Mutations in a minibinder against a Streptomycetaceae discoidin domain-containing protein

The target was a discoidin domain-containing protein from Streptomycetaceae, possibly a single domain of the full protein.

Target sequence: MTLLILLAAAYFARSQLSDALTFTQDQTGKPEALRPAEARASSEAGGHRAGAAFDGFTNRYWSPADTGPATGQYLEATFEEPVRLRKLLVISGRSANQDEFLTQARPAELTVTLFTADGERSTKAVNLKDQPGQQTFDVRGSDVVRVRLTVDAAYGESAERRVAVAEVEFFGRR

Starting binder sequence: QRYSAEELYRLFREQNPDPNADEDDFYDWFQQFLQERGLPDDEENQRQYYDFTSYVRLQRALQ

All structures were computed, and every effect on binding was estimated from those models rather than measured.

1. Tyr49→Ile, in helix 3 of the binder, lowered predicted affinity. The mutation exchanged an aromatic ring for a smaller, branched side chain. Neither this variant nor the starting design could be placed reliably on the target, so no particular contact accounted for the decline. The starting design remained the baseline.

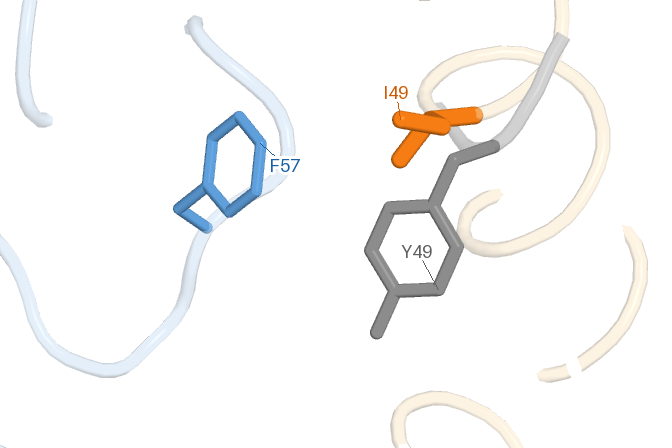
Tyr49→Ile is shown near target Phe57, with the old side chain in gray, the new one in orange and target residues in blue. In every panel, a dashed line is a polar contact in that particular model; some don't hold up in repeat predictions, and the text doesn't count them.

2. Leu58→Ile, further along helix 3, also ranked worse and was discarded. Isoleucine is as large as leucine but branches closer to the backbone, which generally suits a helix less well. That explanation remained speculative, because the binding position was uncertain for both designs.

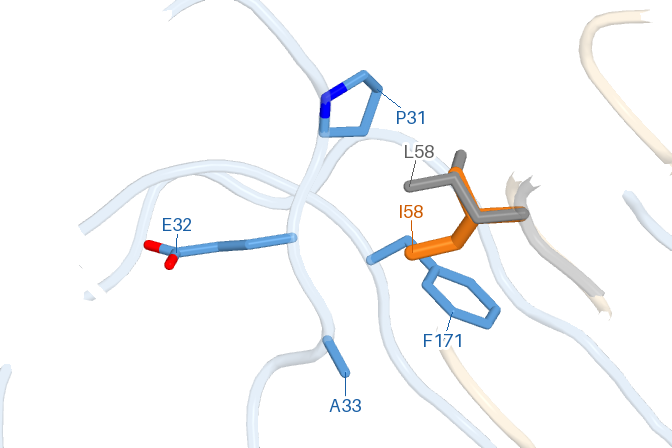
Leu58→Ile is shown with target Pro31, Glu32, Ala33 and Phe171, with the old binder superimposed on the new pose.

3. Glu23→Tyr, in helix 2, left predicted affinity about the same. Unlike the baseline, the variant had a defined position on the target. Its tyrosine lay against target Thr58, Ile91, Ala96 and Gln134 and formed a hydrogen bond with Gln134. This mixed polar and nonpolar patch appeared able to accommodate a large ring, but the contacts brought no advantage in rank, and Glu23 was retained.

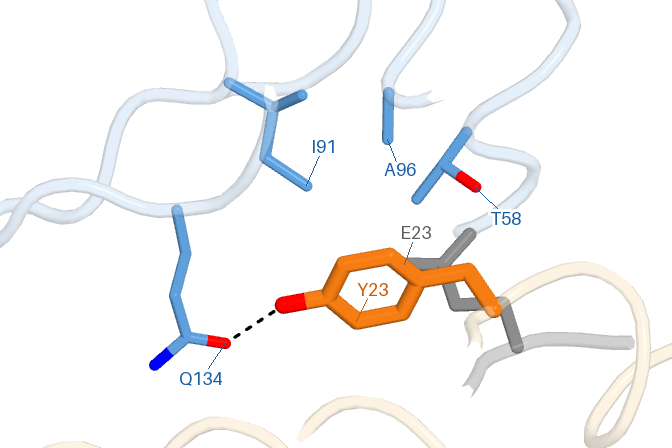
Glu23→Tyr is shown with target Thr58, Ile91, Ala96 and Gln134.

4. Arg47→Tyr, Tyr50→Ile and Leu58→Ala, made together in helix 3, were predicted to diminish binding. The set replaced a positive charge with a ring and shrank the other two side chains. With no dependable model of the complex before or after, the loss could not be traced to any contact or single mutation. None was kept.

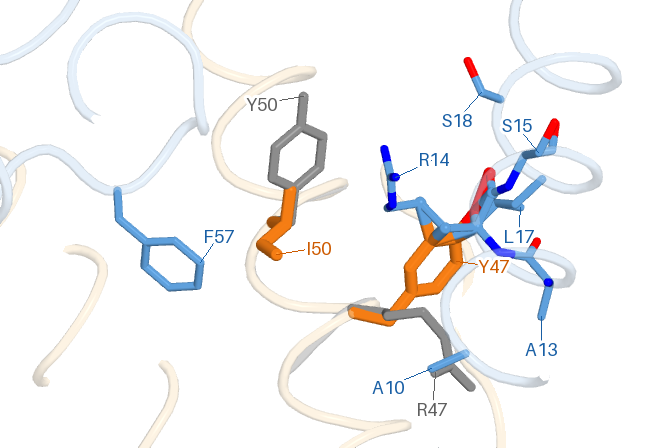
Tyr50→Ile and Arg47→Tyr are shown with target Ala10, Ala13, Arg14, Ser15, Leu17, Ser18 and Phe57, with the old binder superimposed on the new pose.

5. With Ala61→Leu, near the end of helix 3, the design ranked worse. The added hydrophobic bulk did not settle the binder onto the target, and there were no trustworthy contacts to explain the result. The baseline was still the starting design.

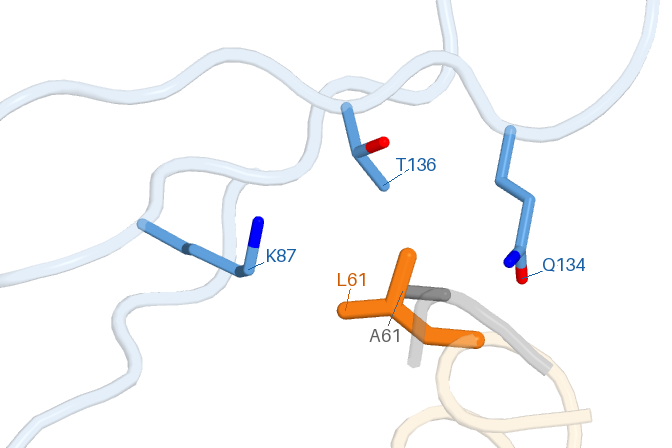
Ala61→Leu is shown with target Lys87, Gln134 and Thr136.

6. Asn45→Ser, early in helix 3, was predicted to boost binding and became the new baseline. Ser45 made no consistent contact with the target, yet the binder now adopted a well-defined position. Binder Tyr50 rested on target Arg35, Asp55 and Gly56, binder Arg57 paired with target Glu169, and binder Glu23 hydrogen-bonded to target Thr58. The benefit was presumably indirect, perhaps through the local shape of the helix.

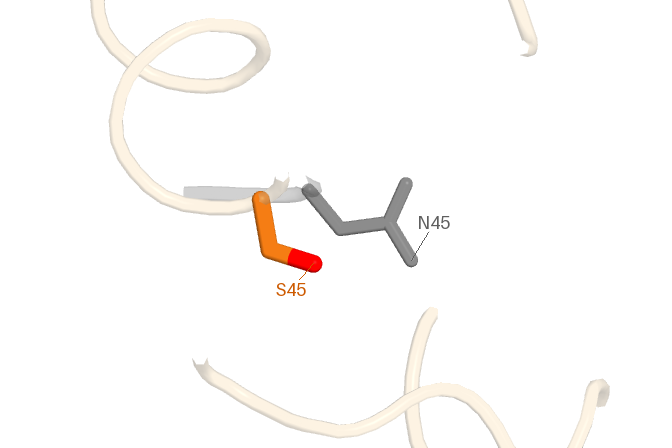
Asn45→Ser is shown with no target residue close enough to be drawn.

7. Predicted affinity was lower with Tyr50→Glu in helix 3. The tyrosine had covered target Arg35, Asp55 and Gly56, whereas the glutamate touched Asp55 and Phe57. The mutation thus removed a broad ring from these loops and placed a negative charge beside an acidic target residue. Either effect could have contributed, and Tyr50 was retained.

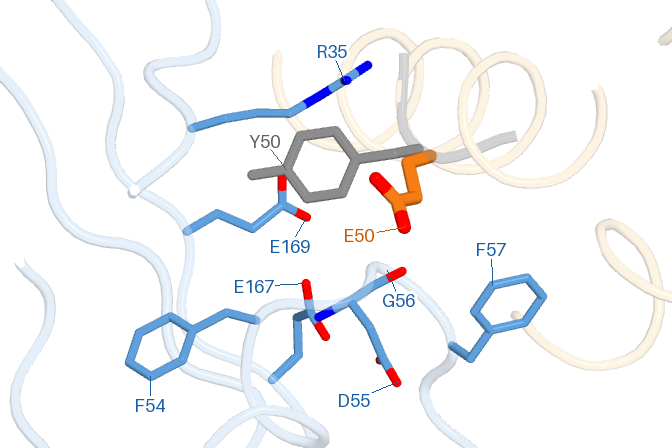
Tyr50→Glu is shown with target Arg35, Phe54, Asp55, Gly56, Phe57, Glu167 and Glu169.

8. The combination of Asp18→Gln, Gln46→Met and Ser54→Arg ranked far worse and was rejected. In the baseline, Asp18 sat in a binder loop without lasting target contact. In helix 3, Gln46 grazed target Phe57 and Ser54 hydrogen-bonded to target Glu169. The variant could no longer be placed reliably. Arginine might have been too large for the serine's site despite complementing the glutamate's charge, but its effect was not isolated.

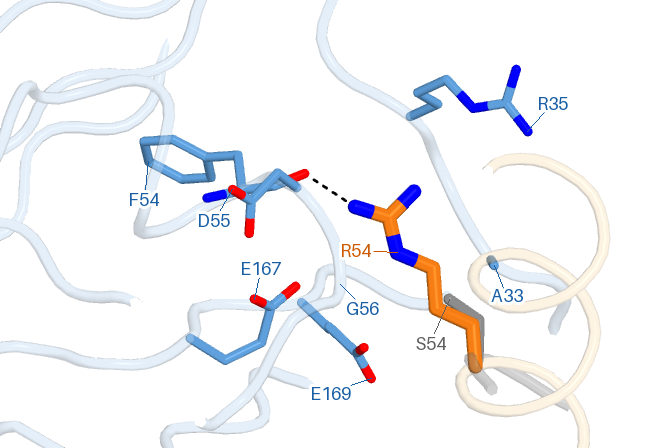
Ser54→Arg is shown with target Ala33, Arg35, Phe54, Asp55, Gly56, Glu167 and Glu169.

9. Glu23→Ala was predicted to diminish binding, so the glutamate stayed. It had both leaned on target Thr58 and hydrogen-bonded to it, while alanine only just reached that residue. Binder Arg57 also lost its hydrogen bond to the backbone of target Gly56. Together with the neutral result for tyrosine, this suggested that position 23 benefited from a side chain long enough to meet the target and able to form a hydrogen bond there.

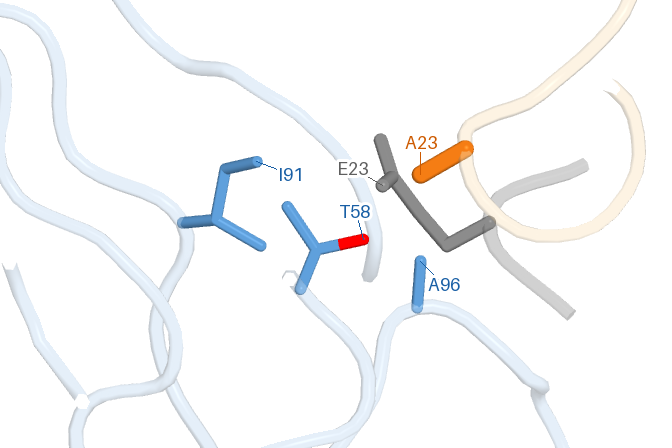
Glu23→Ala is shown with target Thr58, Ile91 and Ala96.

10. Arg57→Lys, in helix 3, gave much lower predicted affinity and was discarded. The arginine had formed a salt bridge with target Glu169 and a hydrogen bond to the backbone of target Gly56. It also lay against target Leu89 and Gln134, and its own backbone hydrogen-bonded to Gln134. Lysine preserved the positive charge, yet the binder lost its defined position. The site therefore seemed to need arginine's flat guanidinium group, which can donate hydrogen bonds in several directions at once.

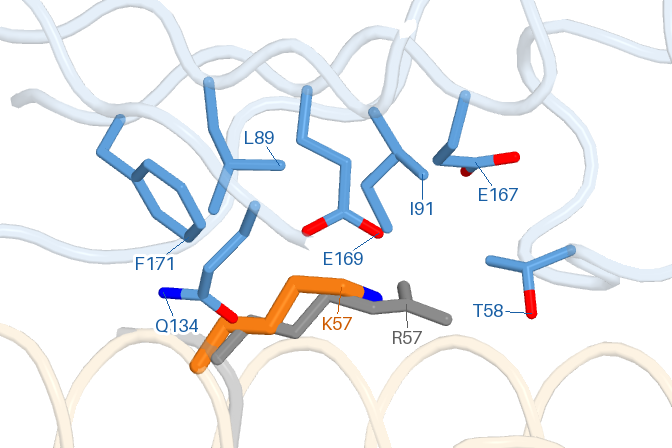
Arg57→Lys is shown with target Thr58, Leu89, Ile91, Gln134, Glu167, Glu169 and Phe171, with the variant superimposed on the earlier design's pose.

11. Gln46→Pro, Arg60→Gln and Ala61→Gln, all in helix 3, together ranked far worse and were not kept. Gln46 and Arg60 had made marginal contact with target Phe57 and Gln134, respectively, and Ala61 had sat against target Thr136. The variant had no dependable placement. Proline can distort a helix, and glutamine might have crowded the alanine's site, but the round could not separate these possibilities from the loss of Arg60.

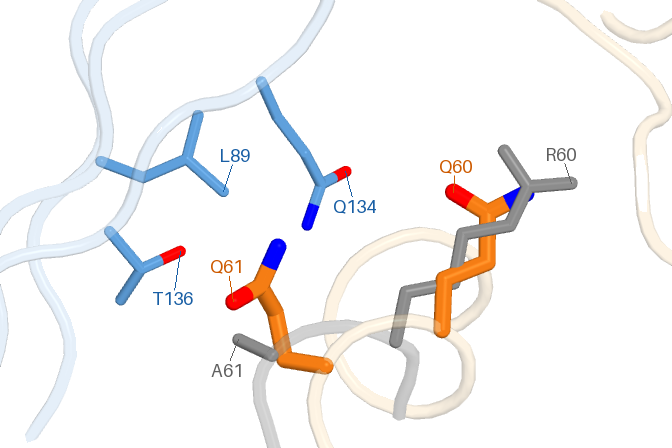
Ala61→Gln and Arg60→Gln are shown with target Leu89, Gln134 and Thr136, with the variant superimposed on the earlier design's pose.

12. Tyr27→Leu, in helix 2, gave much higher predicted affinity and was carried into the baseline. Both side chains contacted target Phe57, and the differences appeared elsewhere. Binder Glu23 reached target Ala96, binder Tyr49 reached target Gly56, and binder Arg57 reached target Ile91. Meanwhile, binder Tyr50 left Gly56 and binder Ser54 lost its hydrogen bond to target Glu169. The smaller leucine may have let the helices seat more favorably while preserving a hydrophobic contact with the target's ring.

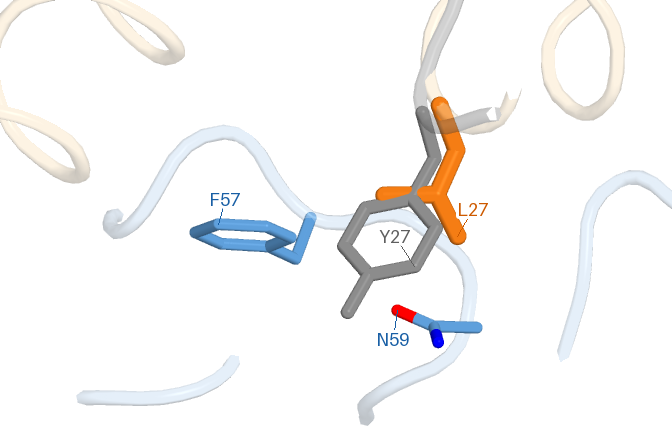
Tyr27→Leu is shown with target Phe57 and Asn59.

13. Arg47→Asp, in helix 3, ranked far worse. The arginine had lain against target Arg35, bringing like charges together, and the aspartate formed a salt bridge in its place. However, the binder also shifted on the target. The favorable charge pair apparently did not compensate for that rearrangement, and Arg47 was retained.

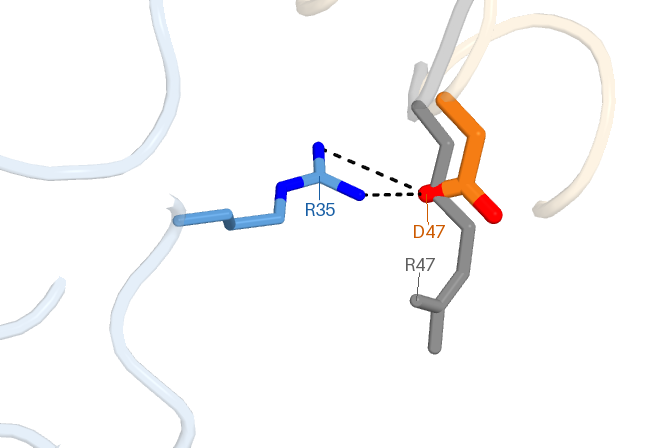
Arg47→Asp is shown with target Arg35.

14. Phe30→Tyr in helix 2, combined with Gln48→Met and Thr53→Val in helix 3, was predicted to boost binding, and all three entered the baseline. Tyr30 met target Phe57, where the phenylalanine had made no regular contact. Val53, with a methyl group replacing threonine's hydroxyl, sat more fully against target Gly56. Position 48 had no persistent target contact in either form. Elsewhere, binder Glu23 reached target Ile91, binder Leu27 reached target Asn59, and binder Ser54 regained its hydrogen bond to target Glu169. Contacts of binder Arg57 with target Ile91 and of binder Leu58 with target Glu32 were lost. Fuller coverage of target Gly56 and Phe57 plausibly helped, although no single mutation could be credited.

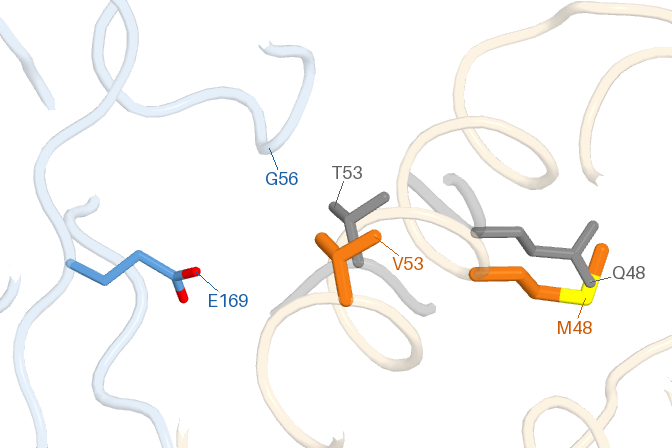
Thr53→Val and Gln48→Met are shown with target Gly56 and Glu169.

15. With Glu23→Arg, predicted affinity was much lower, and the mutation was dropped. The glutamate had hydrogen-bonded to target Thr58 while lying against Thr58, Ile91 and Ala96, whereas the arginine variant had no reliable binding position. Since tyrosine had been tolerated in the starting design, size alone was an unlikely explanation. Arginine's positive charge, or its inability to accept a hydrogen bond as glutamate and tyrosine can, may have been responsible.

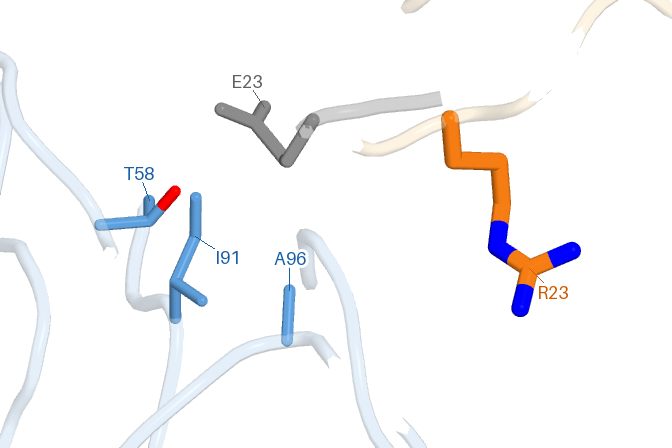
Glu23→Arg is shown with target Thr58, Ile91 and Ala96, with the variant superimposed on the earlier design's pose.

16. Asp25→Glu and Gln35→Glu in helix 2, together with Gln46→Arg in helix 3, ranked far worse and were rejected. Positions 25 and 35 did not engage the target consistently before or after. Gln46 had rested on target Phe57, and the arginine gave up that contact. Binder Tyr30 also left Phe57, binder Leu27 left target Asn59, and binder Glu23 lost its hydrogen bond to target Thr58. New contacts of binder Tyr50 with target Gly56 and of binder Arg60 with target Gln134 apparently did not offset this loosening around the target's Phe57 loop.

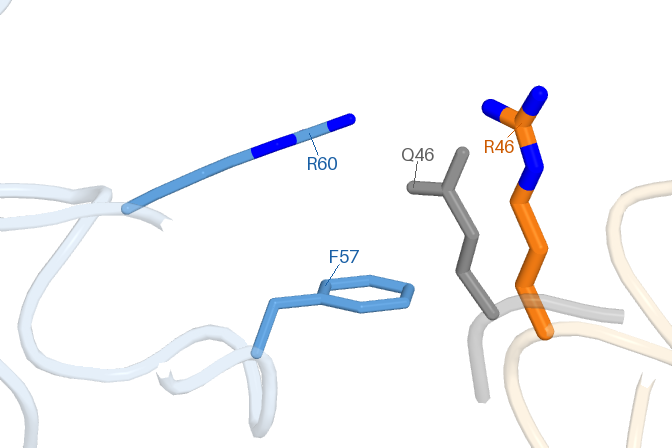
Gln46→Arg is shown with target Phe57 and Arg60.

17. Asp25→Glu alone was predicted to diminish binding, though less severely than the preceding combination, and was not adopted. Neither side chain made regular target contact. Binder Tyr30 again lost touch with target Phe57, while binder Arg57 reached target Ile91 and binder Arg60 reached target Gln134. These changes did not clearly explain the decline, which was probably indirect. The milder result suggested that Gln35→Glu, Gln46→Arg or both had added to the loss in round 16.

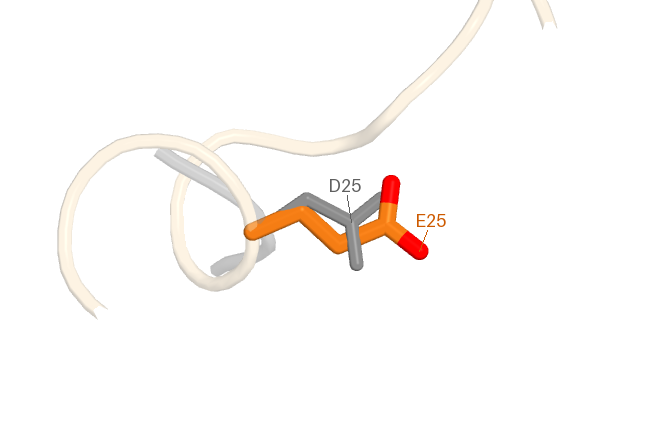
Asp25→Glu is shown with no target residue close enough to be drawn.

18. Arg47→Asp, repeated on the round 14 baseline, left predicted affinity essentially unchanged and was not kept. Aspartate again replaced the like-charge contact with a salt bridge to target Arg35. Binder Arg57 gained contact with target Ile91, and binder Tyr30 lost contact with target Phe57. The contrast with round 13 suggested that the cost of this mutation depended on the surrounding sequence. In neither setting did the salt bridge improve the ranking.

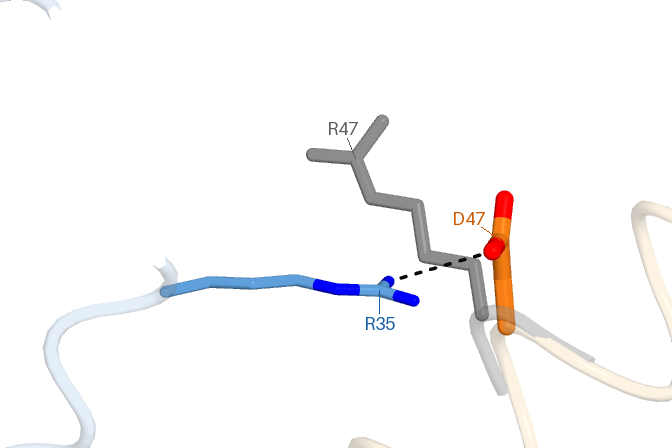
Arg47→Asp is shown with target Arg35.

The best design overall came from round 14 and carried Tyr27→Leu, Phe30→Tyr, Asn45→Ser, Gln48→Met and Thr53→Val. It ranked far better than the starting design, and its interface was predicted with confidence.

Final binder sequence: QRYSAEELYRLFREQNPDPNADEDDFLDWYQQFLQERGLPDDEESQRMYYDFVSYVRLQRALQ

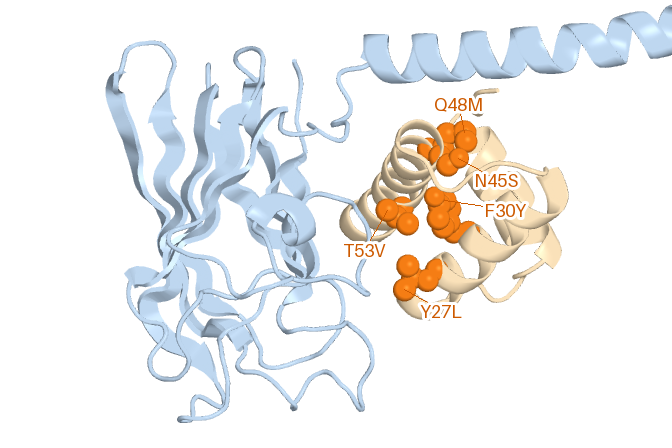
The whole final complex is shown with the target in pale blue, the binder in pale orange and the side chains that differ from the start as orange spheres.

The predictions favored a binder that used helices 2 and 3 to enclose the target loop around Gly56 and Phe57 with uncharged, largely hydrophobic side chains. Binder Leu27, Tyr30, Gln46 and Tyr49 surrounded target Phe57, while Tyr49 and Val53 covered target Gly56. Leucine was much preferred to tyrosine at position 27. At position 50, tyrosine spanned target Arg35 and Asp55 and was preferred to glutamate. Serine was favored over asparagine at position 45, despite having no steady role in the interface.

The clearest polar requirement was arginine at binder position 57. In the final model it formed salt bridges with target Glu167 and Glu169, hydrogen-bonded to the Gly56 backbone and to Gln134, and lay against Leu89. Binder position 23 favored a side chain such as glutamate, able to reach target Thr58, Ile91 and Ala96 and accept a hydrogen bond. Binder Ser54 and Asp24 added hydrogen bonds to target Glu169 and Asn97, respectively, although neither was tested alone. Near the end of helix 3, the nonpolar Leu58 met target Pro31 and Phe171, and the small Ala61 met target Thr136.

The predictions argued against lysine at binder position 57, alanine or arginine at 23, and glutamate at 25 or 50. Isoleucine at 49 or 58 and leucine at 61 were also disfavored, on weaker evidence obtained before the binder had a defined position. Pairing an aspartate at 47 with target Arg35 was neutral at best. Overall, the models favored refining the fit around target Phe57 while preserving the polar contacts of binder Glu23 and Arg57.